Tuning a minibinder against a Leviviricetes coat protein

A leucine sits in a loop of this Leviviricetes coat protein, offering a greasy handhold beside a stretch of beta strands. Our 73-residue helical minibinder is modelled across both loop and strands. Every structure and every change in binding described here is a computed prediction, unconfirmed by measurement.

The target sequence: MSLIVTRSDGTTDITFALVNQVGTQKNFGNAAAGLVEPEQITLQSFLRPTGAKGSDRYLLKASKTFVEDATGNNITVSAKLELVYPRSAETGLLTSFKDQIAFIKSLLSAANIATMAAGGLPDGDNHVDTFNPA

The starting binder: SYNDYYKGMTPENKAVLARIFDANQQVEHVPQELMDEARRLQNALPGMSSEEKMAALEDLLEKLEEALRRERQ

In silico complex, binder last:
Amino acid sequence: MSLIVTRSDGTTDITFALVNQVGTQKNFGNAAAGLVEPEQITLQSFLRPTGAKGSDRYLLKASKTFVEDATGNNITVSAKLELVYPRSAETGLLTSFKDQIAFIKSLLSAANIATMAAGGLPDGDNHVDTFNPA
Amino acid sequence: SYNDYYKGMTPENKAVLARIFDANQQVEHVPQELMDEARRLQNALPGMSSEEKMAALEDLLEKLEEALRRERQ
């Protein structure tokens, strides 16, 4: 099993191969990345038992580890999203779930990403229609 | 192109590989000799039996965990 996702250039597709699965956690790796500089995707679900109240939770994580040649220091960049979906028949619930995801996507403008890279909070007034991290 | 070192790994080999990745994300500094060893292992893994892969992967994991323990003292 594998995942295909696209780099921030919008054109380079990367295949992440399944490394292992522990329960509902699936760990994927980019085989082109070196053994001590892994690039990974983790997908996990935390489902309530059938009939139980509460919410299901989902974890989506991507990460890349670098080893600096001059120092041997490890540095890791990552993005992690935890999603929560209530077990409810409420009308419009799915639409609201999509909306919360879309709000987070809108915050990930190129300007806001640059602000975070400089150590700032990404609260700029960036009304953009599309995700563009480059 | 893909590195070939995933090829031929058993589920048990891959479980150790996942632990190597987790340990590597926690280590702040990888000693140069360990980095060189890992690169050699990456190239050697496709030619190993599953038993040889397991031993080599567990050895690398142990060394990464040792490096991590030293950092936390």

That leucine is the target's Leu35. Each round applies a few swaps to the best design so far and compares the result with it. Swapped residues always belong to the binder, and the partners they touch belong to the target.

We begin with Y6F+A18L. Tyr6, in the binder's opening loop, rests on target Ala17, Val19, Gly29 and Ala31, while Ala18 in helix 1 grazes Val19 and Asn20. With these swaps, predicted affinity stays about where it was. The variant has no reliable pose, so we cannot tell whether phenylalanine fills the same spot. The starting design stays.

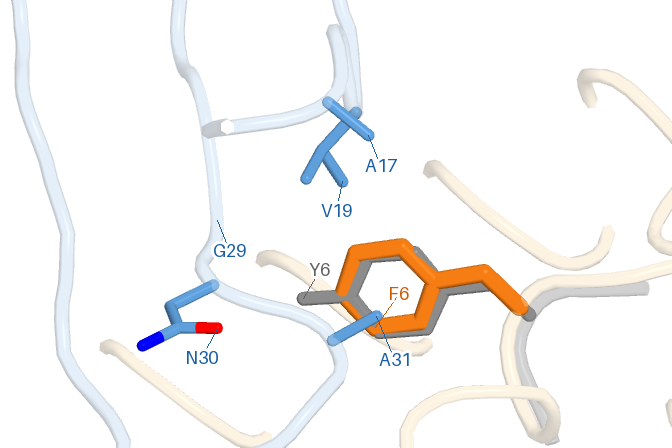
Y6F near target Ala17, Val19, Gly29 and Ala31, with the old side chain gray, the new one orange and target residues blue. The close-ups each come from a single predicted structure, whose polar contacts are dashed; the description keeps to bonds found in a majority of the models.

Next comes A15D+N24L, both in helix 1. Ala15 hardly reaches target Asn20, and Asn24 lies on Val36, hydrogen-bonding to its backbone and to Asn74. This variant is predicted to bind far more strongly. Asp15 now hydrogen-bonds to Asn20, while Leu24 covers Val36 and Pro38 and keeps the backbone bond to Asn74. A new polar link and a better nonpolar match could each help, evidently outweighing a few contacts lost elsewhere. This becomes the best design so far.

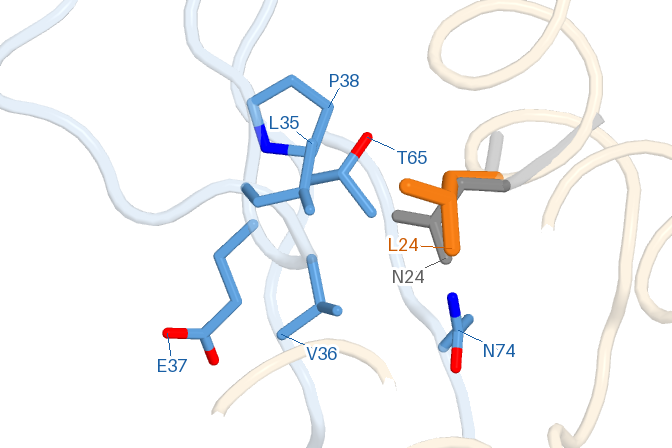
N24L among target Leu35, Val36, Pro38 and Asn74.

A18S+L24Y alters the lightly engaged Ala18 and the new leucine on target Val36 and Pro38. The variant is expected to lose much of its affinity. No dependable pose emerges. Tyrosine may be too bulky here, though serine could also weaken the helix.

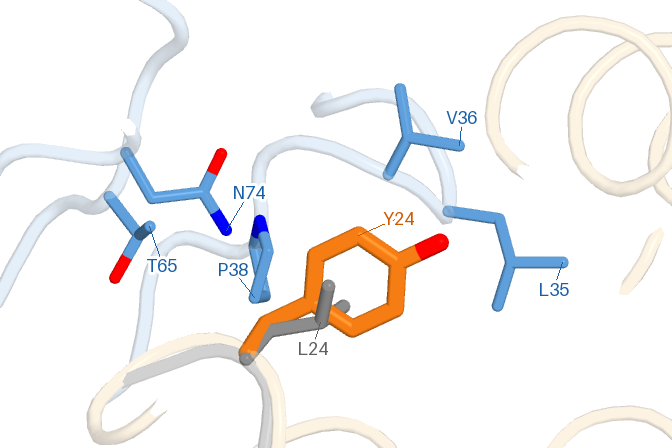
L24Y beside target Val36, Pro38, Thr65 and Asn74.

In Y2L+Q42F, Tyr2 starts out against target Ala31 and Ala32, and Gln42 of helix 2 lies on Gly34 and Leu35, hydrogen-bonding to the Leu35 backbone. The binder bearing these swaps falls far behind in predicted binding. Its placement is uncertain, but phenylalanine cannot make glutamine's hydrogen bond, one plausible cost.

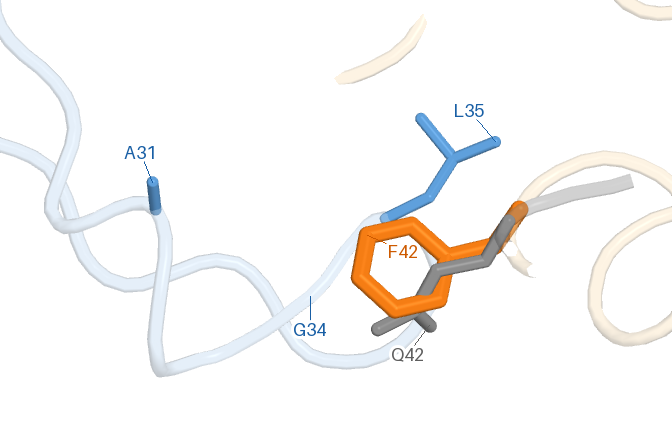
Q42F beside target Ala31, Gly34 and Leu35.

F21Y+E28P+Q42T changes Gln42 again, along with Phe21, which sits on target Pro38 and Gln40, and Glu28, whose backbone bonds to that of Asn74. If you make these swaps, predicted binding drops sharply. There is no trustworthy pose to inspect. Proline lacks a backbone NH and could disrupt the pairing, but the added hydroxyl at 21 and the shorter side chain at 42 are also suspects.

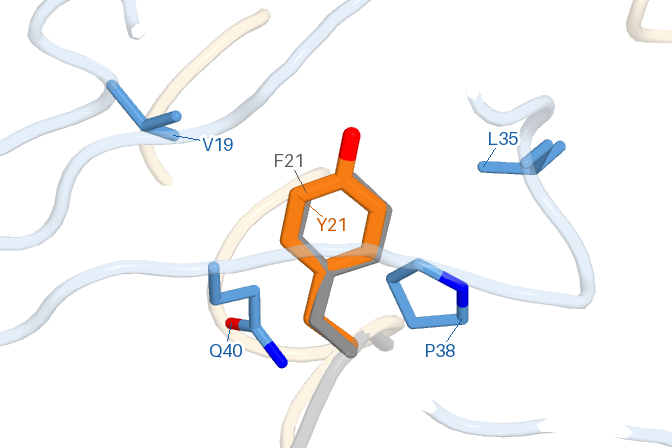
F21Y near target Val19, Leu35, Pro38 and Gln40.

D15A+F21H replaces the aspartate bonded to target Asn20 and the phenylalanine on Pro38 and Gln40. With this pair, computed affinity falls steeply. The pose is again unresolved. Alanine cannot keep the hydrogen bond, and histidine is a smaller, more polar cover for proline, so either may contribute.

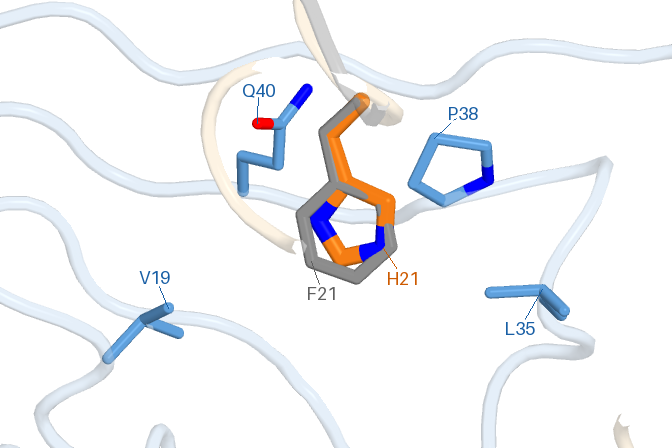
F21H near target Val19, Leu35, Pro38 and Gln40.

L24A+E28D shortens Leu24, on target Val36 and Pro38, and Glu28, paired with Asn74. The variant is predicted to bind about as strongly as the best design so far. Ala24 touches the same partners, Asp28 keeps the backbone bond, and small packing shifts appear around the target's loop. Leucine's full bulk seems dispensable, but a tie is not carried forward.

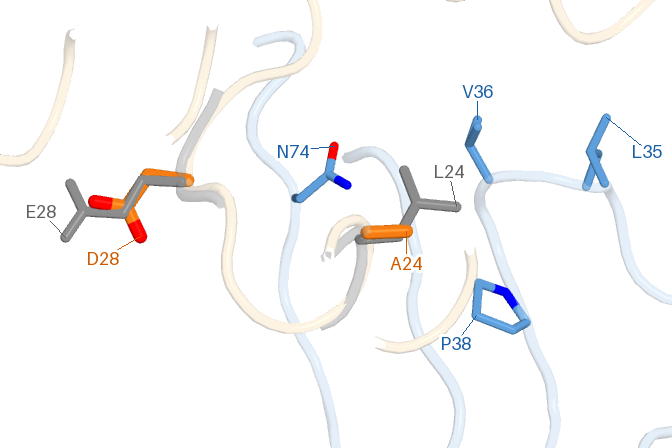
L24A and E28D with target Leu35, Val36, Pro38 and Asn74.

F21W+Q25R+A38N enlarges Phe21 on target Pro38 and Gln40, Gln25, which hydrogen-bonds to Ser63, and Ala38, which skims Leu35 and Val36. We can expect this variant to lose a great deal of affinity. It has no convincing pose. Crowding is a reasonable guess, and arginine may be unwelcome near target Lys61.

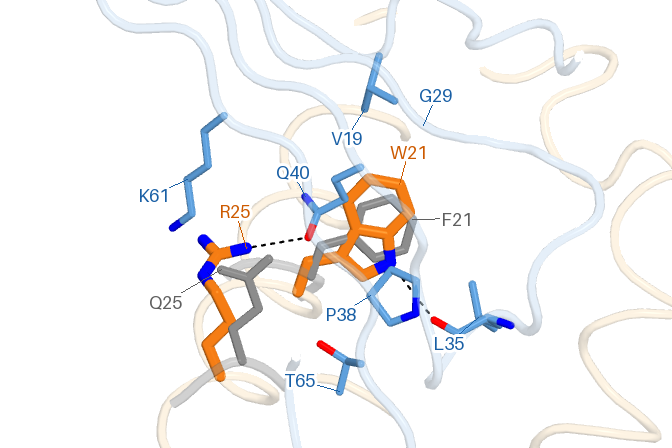
F21W and Q25R among target Pro38, Gln40, Lys61 and Thr65.

L24I+Q25N reshapes two neighbors, the leucine on target Val36 and Pro38 and the glutamine bonded to Ser63. The binder bearing them underperforms in the prediction. Ile24 adds contact with Thr65 but loses the backbone bond to Asn74, and Asn25 bonds to Gln40 and Thr65 in place of Ser63. Isoleucine's branch near the backbone, or asparagine's shorter reach, may shift the helix unfavorably.

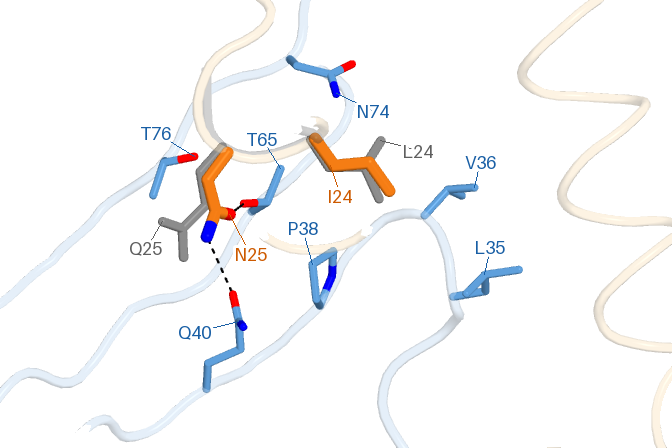
L24I and Q25N with target Val36, Pro38, Gln40, Thr65 and Asn74.

L24S+R39Y pairs another swap of the leucine over target Val36 and Pro38 with one at Arg39, which just brushes Val36 and Val67. Make these, and predicted binding stays put. Ser24 preserves leucine's contacts, including the Asn74 bond, and Tyr39 finds no lasting partner. With even serine tolerated, fit may matter more than greasiness at 24.

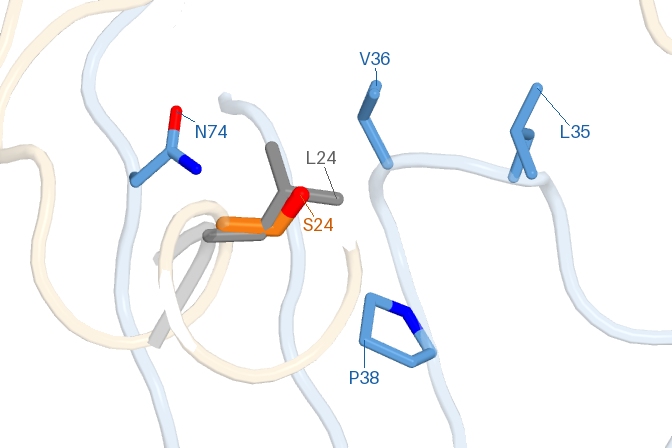
L24S beside target Leu35, Val36, Pro38 and Asn74.

L24M+M35V revisits that leucine and shortens the binder's Met35, which lies on target Val36 and Val67. With these swaps, modelled affinity is essentially unchanged. Met24 keeps the same partners, Val35 scarcely reaches Val36, and the binder's Leu60 settles on target Leu35. The packing by Met35 appears modest in value, or is compensated.

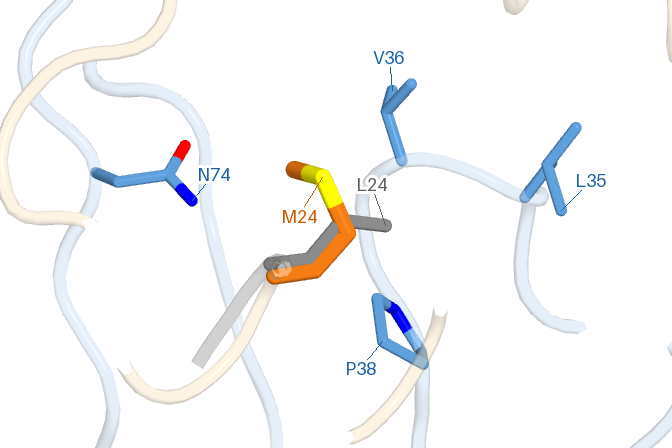
L24M beside target Leu35, Val36, Pro38 and Asn74.

A18L+E28D combines swaps seen separately before, at the alanine grazing target Val19 and Asn20 and the glutamate paired with Asn74. This variant is predicted to bind less strongly. Leu18 presses on Asn20 and Asn27, and Asp28 keeps its pairing, but the backbone bond to Asn74 from Leu24 gives way to one from Val30. Leucine may suit these polar neighbors poorly, though each swap earlier appeared in a tie, so the cause is unclear.

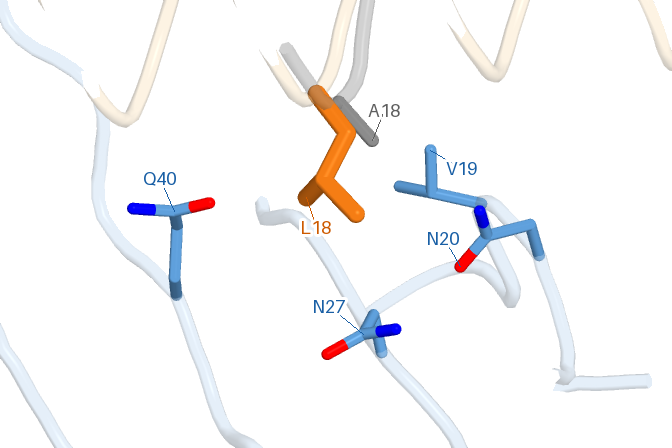
A18L near target Val19, Asn20, Asn27 and Gln40.

Y6D+V30I replaces the ring on target Ala17, Val19, Gly29 and Ala31, plus a valine that barely meets Gly72 and Asn74. The variant is expected to lose affinity heavily. Ile30 now leans on Asn74, but Asp6 holds no steady contact. A short, charged side chain is probably a poor substitute on this nonpolar patch.

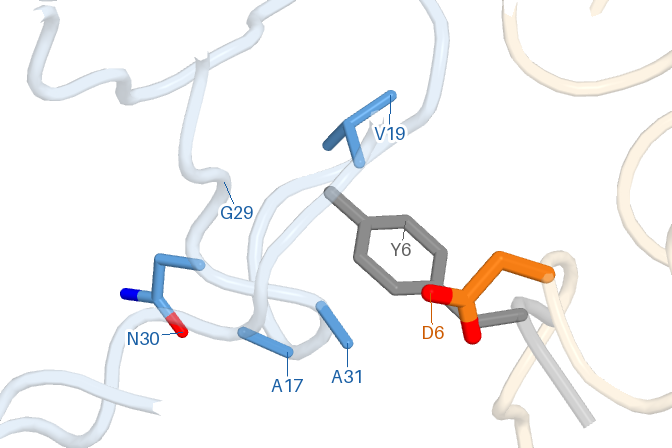
Y6D near target Ala17, Val19, Gly29 and Ala31.

Y6G+V30I starts from the same two residues and their contacts, this time removing the side chain at 6. The binder bearing this pair does far worse than the best design so far in predicted binding. Gly6 leaves the patch bare, Ile30 again meets Asn74, and the binder's Tyr5 moves from target Leu35 to Ala31. Losing the ring would explain both rounds, although they also share V30I.

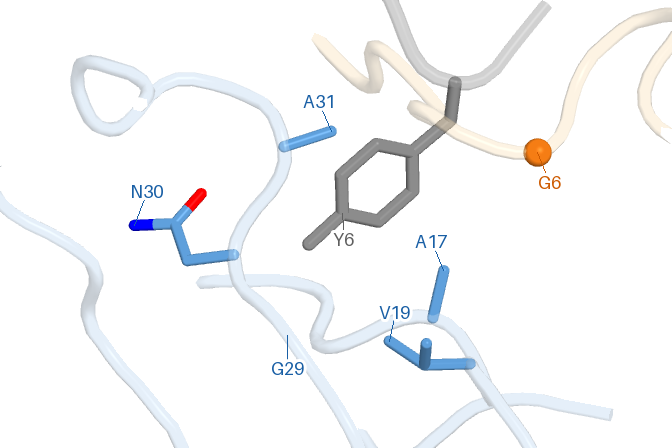
Y6G near target Ala17, Val19, Gly29 and Ala31.

D4N+E28R removes two acidic loop residues, Asp4, which brushes target Ala31, and Glu28, paired with the Asn74 backbone. If you make these swaps, predicted binding goes up. Asn4 has no stable partner and Arg28 keeps the same backbone bond, so contacts do not explain the gain. The binder's less negative charge might. We carry both swaps forward.

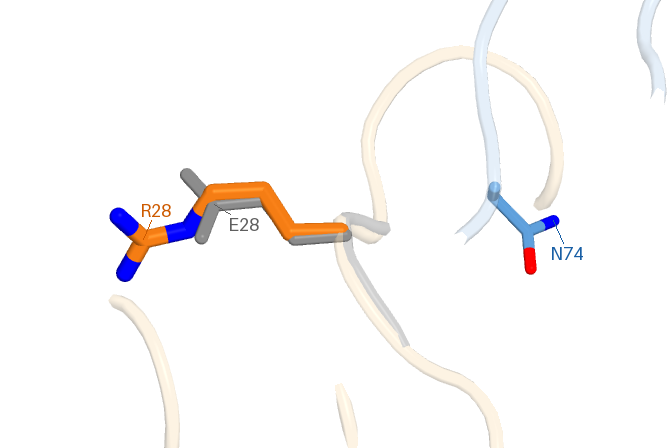
E28R beside target Asn74.

K14L+A23V+V27I changes Lys14, which lies on target Val19, Ala23, which has no steady contact, and Val27, which rests on Asn74. With this trio, predicted affinity rises. Leu14 stays on Val19, Val23 remains unengaged, and Ile27 only skims Asn74. Leucine is a natural partner for valine, but no new contact accounts for the gain. This is now the best design so far.

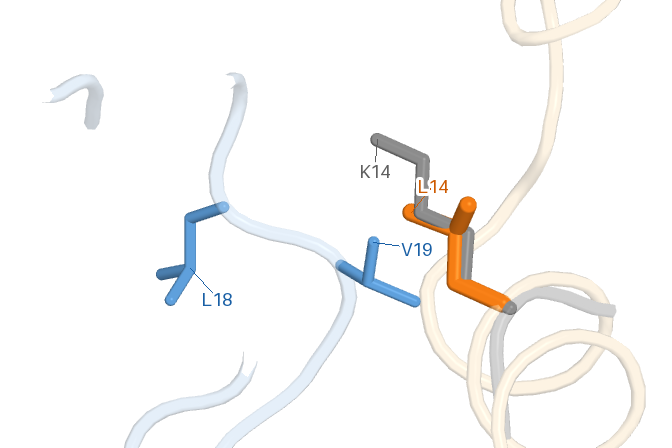
K14L beside target Leu18 and Val19.

L14K+Q42E returns lysine to the position on target Val19 and puts a charge on the residue that touches Gly34 and bonds to the Leu35 backbone. The variant is predicted to bind about equally well. Both new residues keep their predecessors' contacts. Unless the swaps offset each other, Leu14 was not the main source of the preceding gain, and glutamate can stand in for the similarly shaped glutamine. Neither swap is kept.

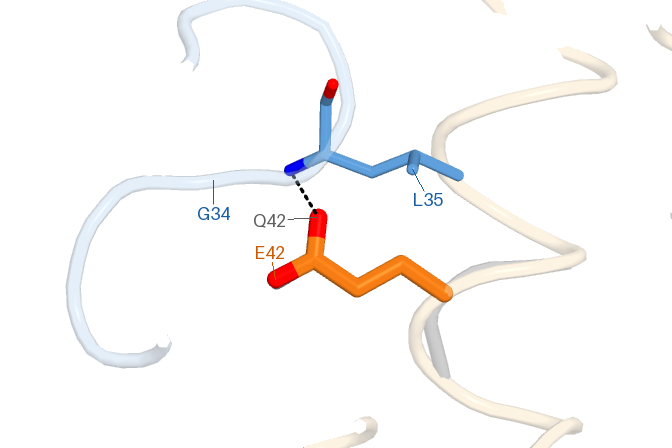
Q42E beside target Gly34 and Leu35.

Y5L+L60F changes Tyr5, which rests on target Leu35, and Leu60 of helix 3, which barely reaches it. The variant is expected to lose affinity. Leu5 still touches Leu35 and adds a backbone bond to Ala31, and Phe60 reaches Val36, while the binder's Tyr2 loses Ala32. The contacts give no clear reason for the decline, and added ones evidently need not mean a better fit.

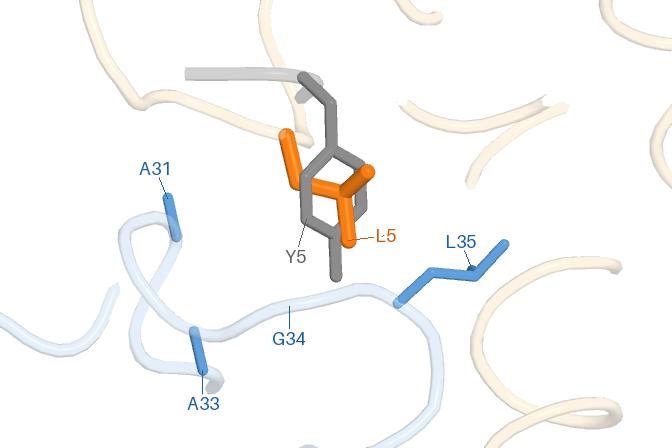
Y5L near target Ala31, Ala33, Gly34 and Leu35.

The best design overall carries D4N+K14L+A15D+A23V+N24L+V27I+E28R. It is predicted to bind far better than the start, with a confidently modelled interface.

Its sequence: SYNNYYKGMTPENLDVLARIFDVLQQIRHVPQELMDEARRLQNALPGMSSEEKMAALEDLLEKLEEALRRERQ

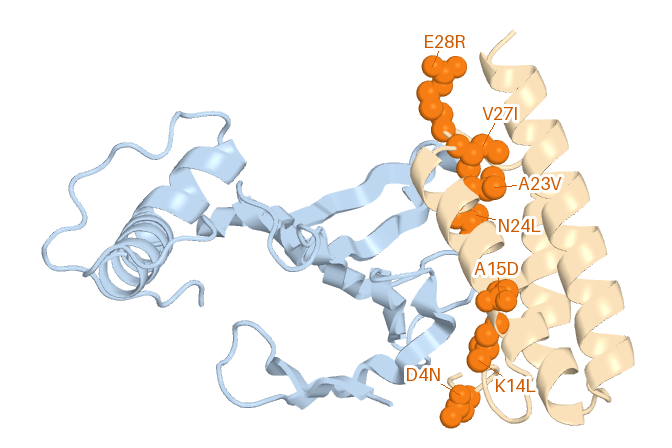
The final complex, with the target pale blue, the binder pale orange and side chains that differ from the start as orange spheres.

The predictions favor a binder that covers the target's nonpolar patches and anchors itself with hydrogen bonds around them. Keep an aromatic ring at binder position 6 over target Ala17, Val19, Gly29 and Ala31, Tyr5 on target Leu35, and Phe21 on target Pro38 and Gln40. At binder position 24, over target Val36 and Pro38, leucine, methionine, alanine and serine all appear acceptable, each preserving the backbone bond to target Asn74.

For polar anchors, the models favor Asp15 toward target Asn20, Gln25 toward target Ser63, and glutamine or glutamate at 42 toward the backbone of target Leu35. Position 28 pairs with target Asn74 through its backbone, leaving room for different side chains, and arginine there accompanies a predicted gain.

They argue against aspartate or glycine at 6, other rings at 21, tyrosine or isoleucine at 24, proline at 28, and phenylalanine or threonine at 42. Since every swap was tested in company, each of these preferences remains an inference.